Tuning a nanobody against a bacterial cupin

The target is a bacterial protein, or one domain of it, from the cupin family of small beta barrels. The nanobody's site spans several strands and their neighboring loops.

Target sequence: MEHYTIATVAEQHSDFRRVLWTGKHSQLVIMTVPPGGEIGEEVHEVDQILSFVSGVGEAVVSGDKRKVAQGDLVIVPAGRKHNFINTGPNPLVLYTVYAPAEHADGAIHRTKEQADAMEEAGKDEPPSS

Starting nanobody: EVQLVESGGGVVQPGGSLRLSCAASGFTISDYYMYWYRQAAGIERELIASITDDGLTDYVDSVKGRFTISRDNSENTMYLQMNSLRAEDTGLYYCASKKWDPLTPWGDAPKYWGQGTLVTVSS

Here is the predicted structure of the unmutated complex.
Amino acid sequence: MEHYTIATVAEQHSDFRRVLWTGKHSQLVIMTVPPGGEIGEEVHEVDQILSFVSGVGEAVVSGDKRKVAQGDLVIVPAGRKHNFINTGPNPLVLYTVYAPAEHADGAIHRTKEQADAMEEAGKDEPPSS
Amino acid sequence: EVQLVESGGGVVQPGGSLRLSCAASGFTISDYYMYWYRQAAGIERELIASITDDGLTDYVDSVKGRFTISRDNSENTMYLQMNSLRAEDTGLYYCASKKWDPLTPWGDAPKYWGQGTLVTVSS
């Protein structure tokens, strides 16, 4: 059994992205988006479920715009263009599950810039399913 | 002509209260996120409170529970109610606005800014 006090764990870290666990069929990741920041517009071939722990922001999925705050959950089906923007004064903190894995096991990206650089360099590939 | 004009600043003793106003002209705030920033001497402007176009609010920890951001779209005005003021709250208070547009990248800087209103908390 893997057990996380997930809201506490997500709040205790400030990395843009940190992979906590990678299984055969899913991956658990925590993220923090600084004020004025964003995850970045992207499309991925996996499903993603995002659960917001603290802060306020906006979700954009296939052009549909929704405000997000603590306790909200957003589902991004595979193939949908999406972004998440921090619109408030505090960090936007979330945990997210990809199904299947999207990122390299054990990846830690301290900033969005580092995350983008690692992906561009081919250094953020998930394990083969 | 687009303007944001702050008012309501002044000198107050610790523990006191002030209400700041931010009046907009040249645009309608109803479609905008509204922000309060403050700037103490020698420090960069700090975002302290936000309110979305439909009223969702958030605050930095240093003001949470003491300050309340609000908006009145019919008066085209945003407010900041400041209670239990402390010496560290001294500074210039700016209002700012930013329209969310999914066709343009989100940036760090608000598009429209006020001139600032001075708040001094001294004994």

The target's strands supply charged E58, K65 and K67 beside hydrophobic V60 and I85, while its loops add G36, E38, V56 and the stretch from T87 to N90. Numbering runs sequentially along each chain, with no antibody scheme, and every replacement is in the nanobody. All structures and binding effects here come from predictions of the complex, not from measurements. Each mutant is built on and compared with the reference, the best design so far.

1. G107A/K111L changes CDR3, where G107 grazes target G36 and K111 has no steady contact. The pair is predicted to strengthen binding greatly and becomes the reference. A107 brushes target E38, L111 stays unengaged, and the nanobody's D53 and P102 reach target K65. Alanine may steady the loop, though neither replacement is tested alone.

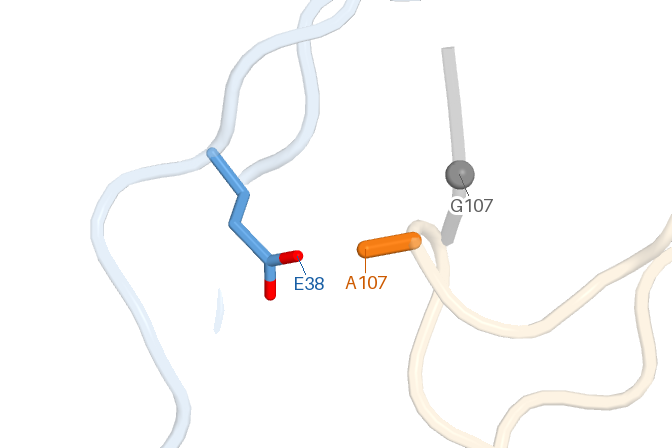
G107A near target E38, with the old side chain gray, the new one orange and target residues blue. Only one of the repeated predictions is pictured each time, with dashes for its possible hydrogen bonds; only those that persist from model to model count as bonds in the text.

2. S50I/L56F alters CDR2: S50 sits lightly against target V56 and T87 to P89, and L56 rests on V56. The calculation strongly disfavors this mutant. No reliable pose emerges, possibly because the larger side chains crowd the target's loops.

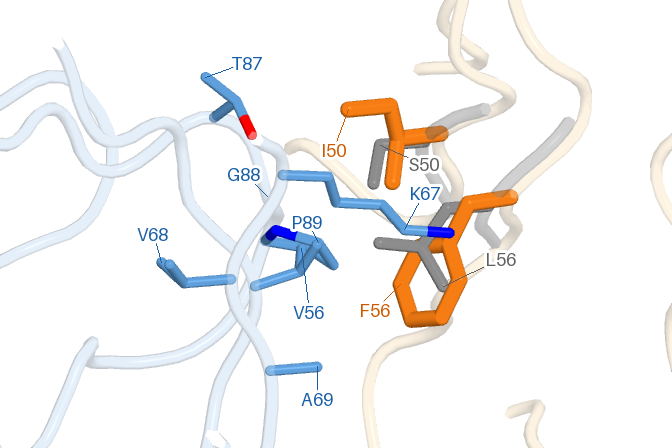
S50I and L56F with target V56, K67 to A69 and T87 to P89.

3. Y59V/W106T replaces a tyrosine whose backbone hydrogen-bonds to target N90 and a tryptophan lying on target I85 and T87. Binding is predicted to weaken sharply. The nanobody cannot be placed confidently, and losing the broad indole surface is one plausible cause.

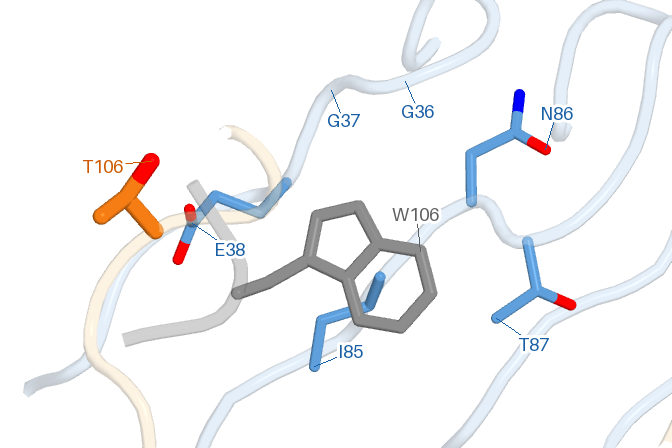
W106T, laid onto the reference pose, near target G36 to E38 and I85 to T87.

4. Y33F/P102A involves Y33 in CDR1, which hydrogen-bonds to target E58 and lies against E58 and T87, and P102, which touches target V60 and K65. This is expected to hurt. F33 keeps only T87, A102 makes glancing contacts, and nanobody W106 loses T87. The missing hydroxyl may matter, since phenylalanine cannot donate a hydrogen bond to glutamate.

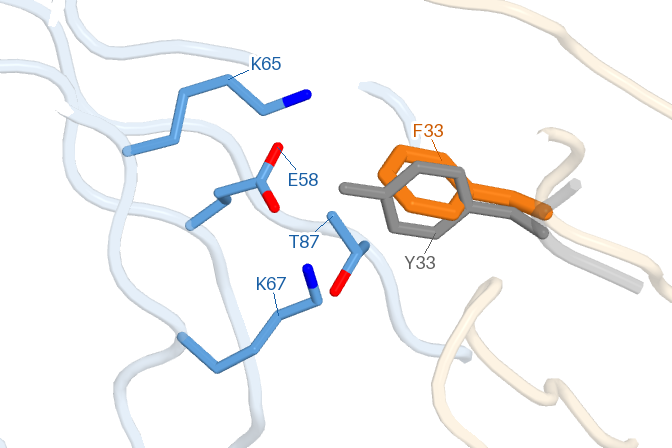
Y33F beside target E58, K65, K67 and T87.

5. T52S removes a methyl group from a CDR2 residue resting against target K67. The calculation favors it, and it carries forward. S52 keeps that contact, Y33 shifts its packing from target E58 to K67, and nanobody D53 no longer sits close to E58. Less repulsion between those two acids may explain the gain.

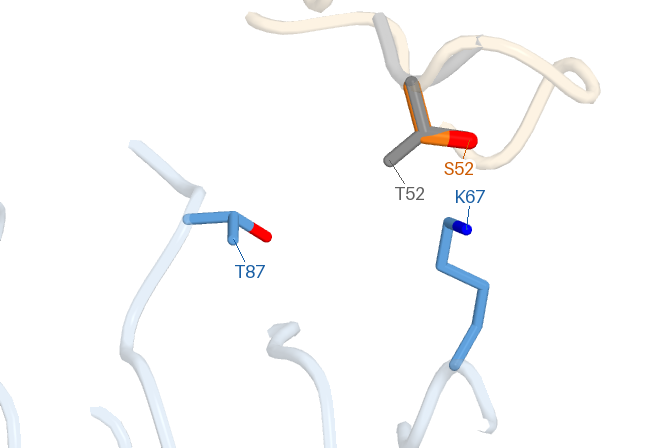
T52S with target K67 and T87.

6. S50L/Y59A enlarges the serine facing target T87 to P89 and trims the tyrosine whose backbone binds target N90. Predicted binding weakens. L50 still makes only light contact and A59 keeps the backbone bond, so the contacts offer no clear explanation.

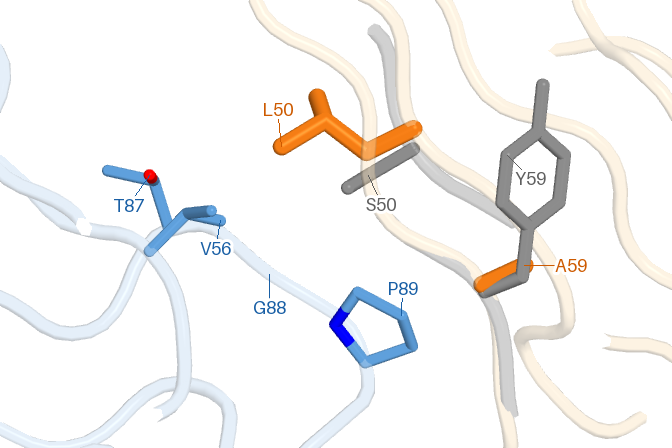
S50L and Y59A with target V56 and T87 to P89.

7. P102G/L111K swaps out the proline against target V60 and K65 and restores lysine at a position without steady contacts. The pair is expected to help, making this the new reference. G102 only skims those residues and K111 stays unengaged, but nanobody W100 gains packing and a backbone hydrogen bond with K65. Glycine's flexibility may let the tryptophan settle in.

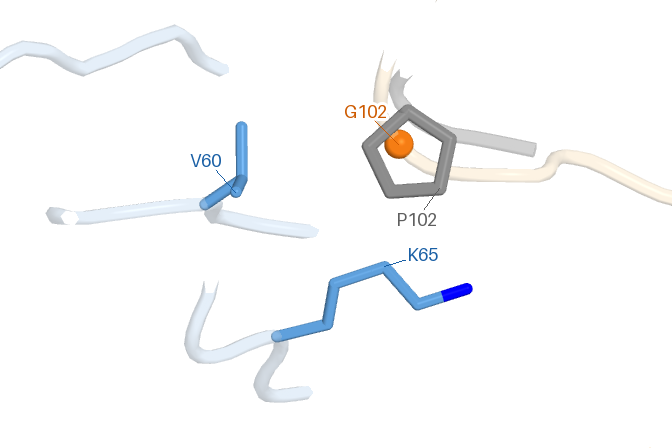
P102G next to target V60 and K65.

8. Y35H/D101Q changes Y35, which leans on target T87 and hydrogen-bonds to its backbone, and D101, which grazes target K65. The mutant is disfavored by the calculation. H35 keeps the bond but loses the packing, while Q101 remains peripheral. The smaller ring may fill the space less well.

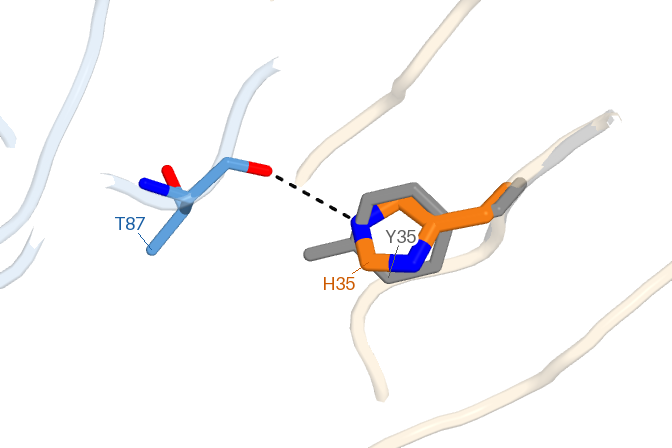
Y35H beside target T87.

9. L56N/A107D puts polar groups where L56 meets target V56 and A69 and where A107 brushes target E38. It is expected to hurt badly. There is no trustworthy pose, but a lost hydrophobic contact and an acid placed near E38 are both reasonable suspects.

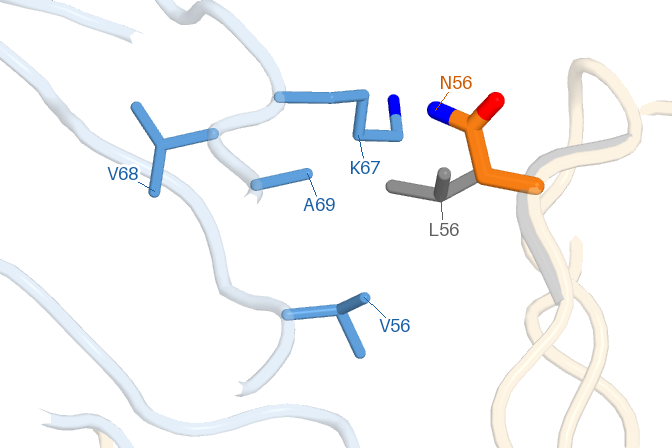
L56N, laid onto the reference pose, with target V56 and K67 to A69.

10. Y33H exchanges the ring that hydrogen-bonds to target E58 and lies against K67 and T87. Predicted binding is essentially unchanged, and the reference keeps tyrosine. H33 preserves these interactions, suggesting that either hydrogen-bonding ring can serve.

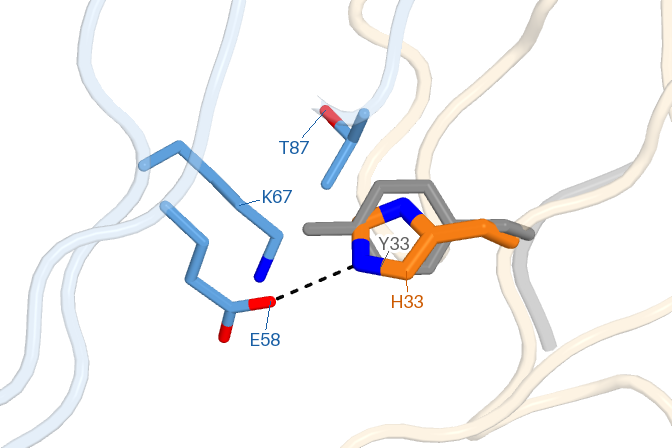
Y33H with target E58, K67 and T87.

11. S50L/W106F changes the serine near target T87 to P89 along with W106, which covers target G36, I85 and T87 and hydrogen-bonds to E38 through its backbone. The calculation heavily disfavors the pair. L50 remains a light contact, while F106 holds I85 and T87 but loses G36 and E38. Phenylalanine may be too small to span this patch, though leucine could share the cost.

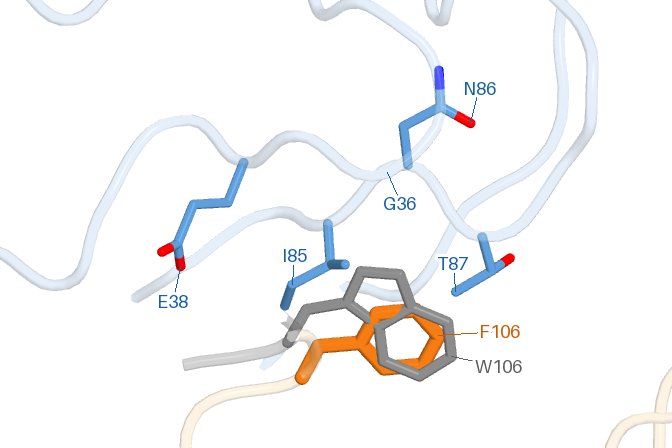
W106F among target G36, E38 and I85 to T87.

12. Y33F/S50K removes the hydroxyl bonded to target E58 and puts lysine where serine skims target V56 and T87 to P89. Binding is predicted to weaken greatly. No dependable pose results, perhaps because a hydrogen bond is lost while a long, charged side chain enters a tight space.

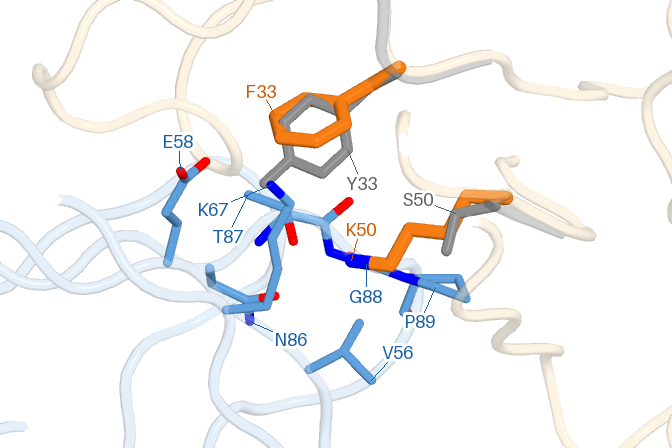
Y33F and S50K, laid onto the reference pose, with target V56, E58, K67 and N86 to P89.

13. D58H/W100Y alters D58, which touches target V56 and P89 and hydrogen-bonds to N90, and W100, which lies across target E58, V60, K65 and I85. These replacements are expected to hurt severely. The complex cannot be modelled confidently. Histidine may not reproduce aspartate's bond, and tyrosine offers less surface than tryptophan.

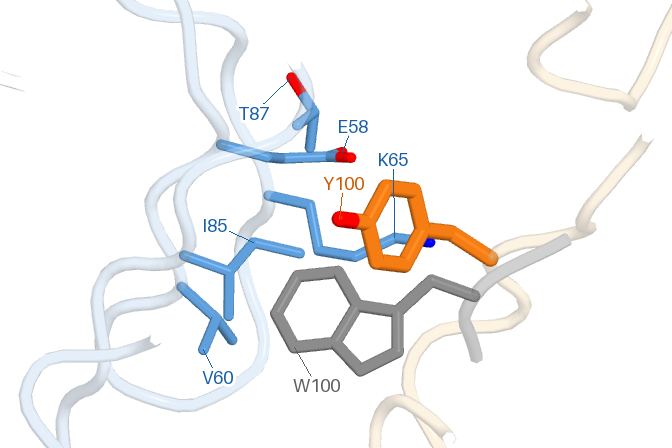
W100Y, laid onto the reference pose, with target E58, V60, K65, I85 and T87.

14. S50F/W106Y replaces the serine bordering target V56 and T87 to P89, and the tryptophan over target G36, I85 and T87. This mutant is strongly disfavored by the calculation. F50 presses against target V56, G88 and P89, nanobody L56 loses A69, and Y106 lies on target E38, N83 and I85. The added bulk and shifted ring may disturb the surrounding fit.

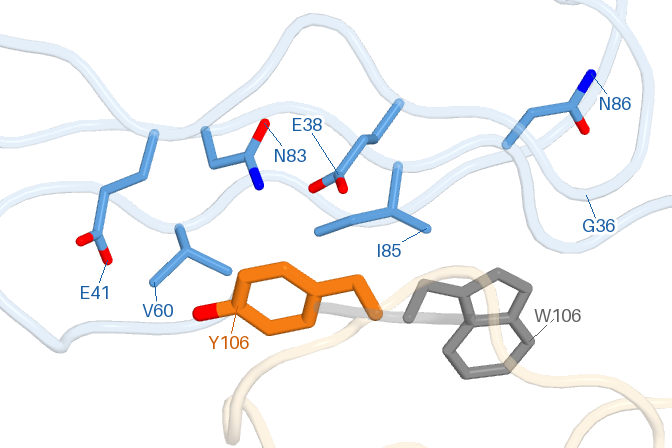
W106Y with nearby target residues including G36, E38, N83 and I85.

15. W100V/G102M shrinks the residue spanning target E58, V60, K65 and I85 and enlarges the glycine grazing target V60 and K65. The prediction is much weaker binding. No convincing pose appears; valine probably cannot cover the patch, and methionine may restrict the loop.

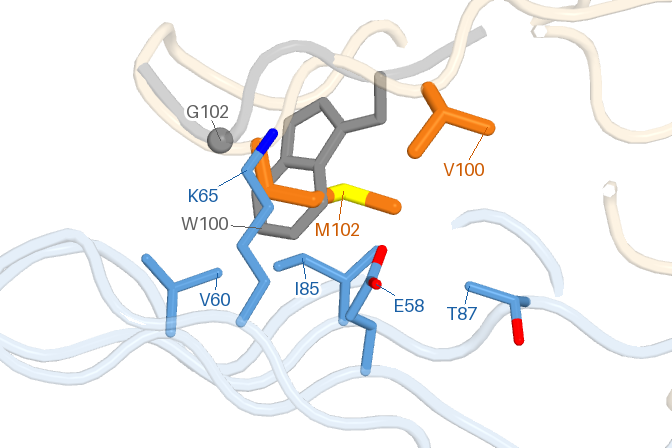
W100V and G102M with target E58, V60, K65, I85 and T87.

16. D101N/P105Q changes CDR3 residues that lightly touch target K65 and E38, respectively. It is expected to hurt. N101 still grazes K65 and Q105 brushes target E38 and E41, but nanobody W106 loses its backbone bond to E38. Proline may have held the loop in shape for that bond.

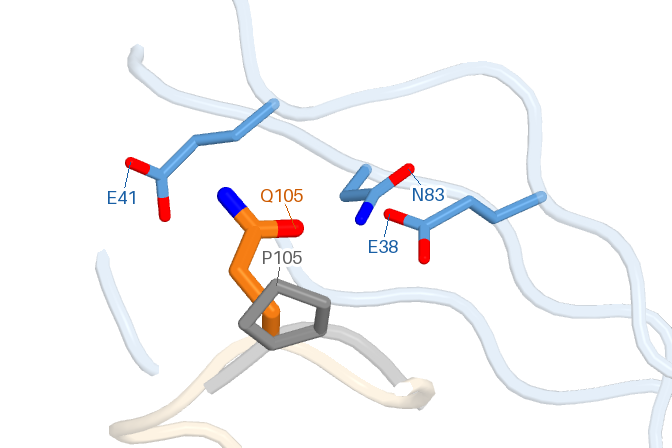
P105Q near target E38, E41 and N83.

The best design overall is mutant 7, which carries T52S/P102G/G107A and is predicted to bind much more strongly than the start.

Final nanobody: EVQLVESGGGVVQPGGSLRLSCAASGFTISDYYMYWYRQAAGIERELIASISDDGLTDYVDSVKGRFTISRDNSENTMYLQMNSLRAEDTGLYYCASKKWDGLTPWADAPKYWGQGTLVTVSS

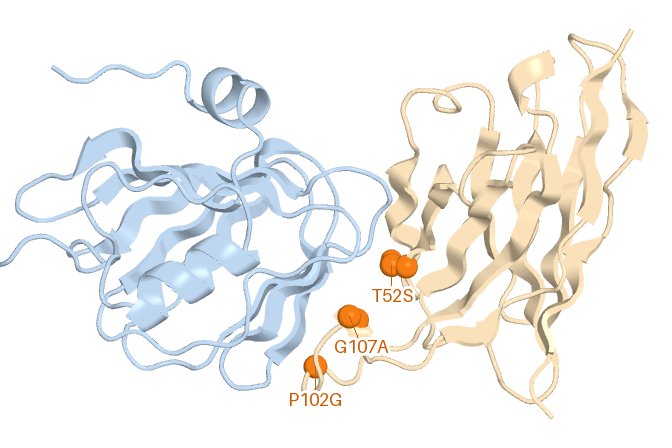
The final complex, with the target pale blue, the nanobody pale orange and side chains that differ from the start as orange spheres.

Against this target, the predictions favor two CDR3 tryptophans: W100 over target E58, V60, K65 and I85, and W106 over target G36, I85 and T87. In CDR1 they favor a hydrogen-bonding ring, tyrosine or histidine, at position 33 facing target E58, with Y35 against T87. In CDR2, small S52 and acidic D53 meet target K67, hydrophobic L56 covers target V56 and A69, and D58 and the backbone of Y59 hold target N90. The preferred CDR3 also has G102, P105 and A107, which probably shape the loop.

The calculations argue against shrinking either tryptophan, enlarging S50, removing the hydrogen-bond donor at position 33, or combining a polar residue at 56 with an acid at 107. Each of these cautions comes from paired replacements, so the cost of any single one remains an inference.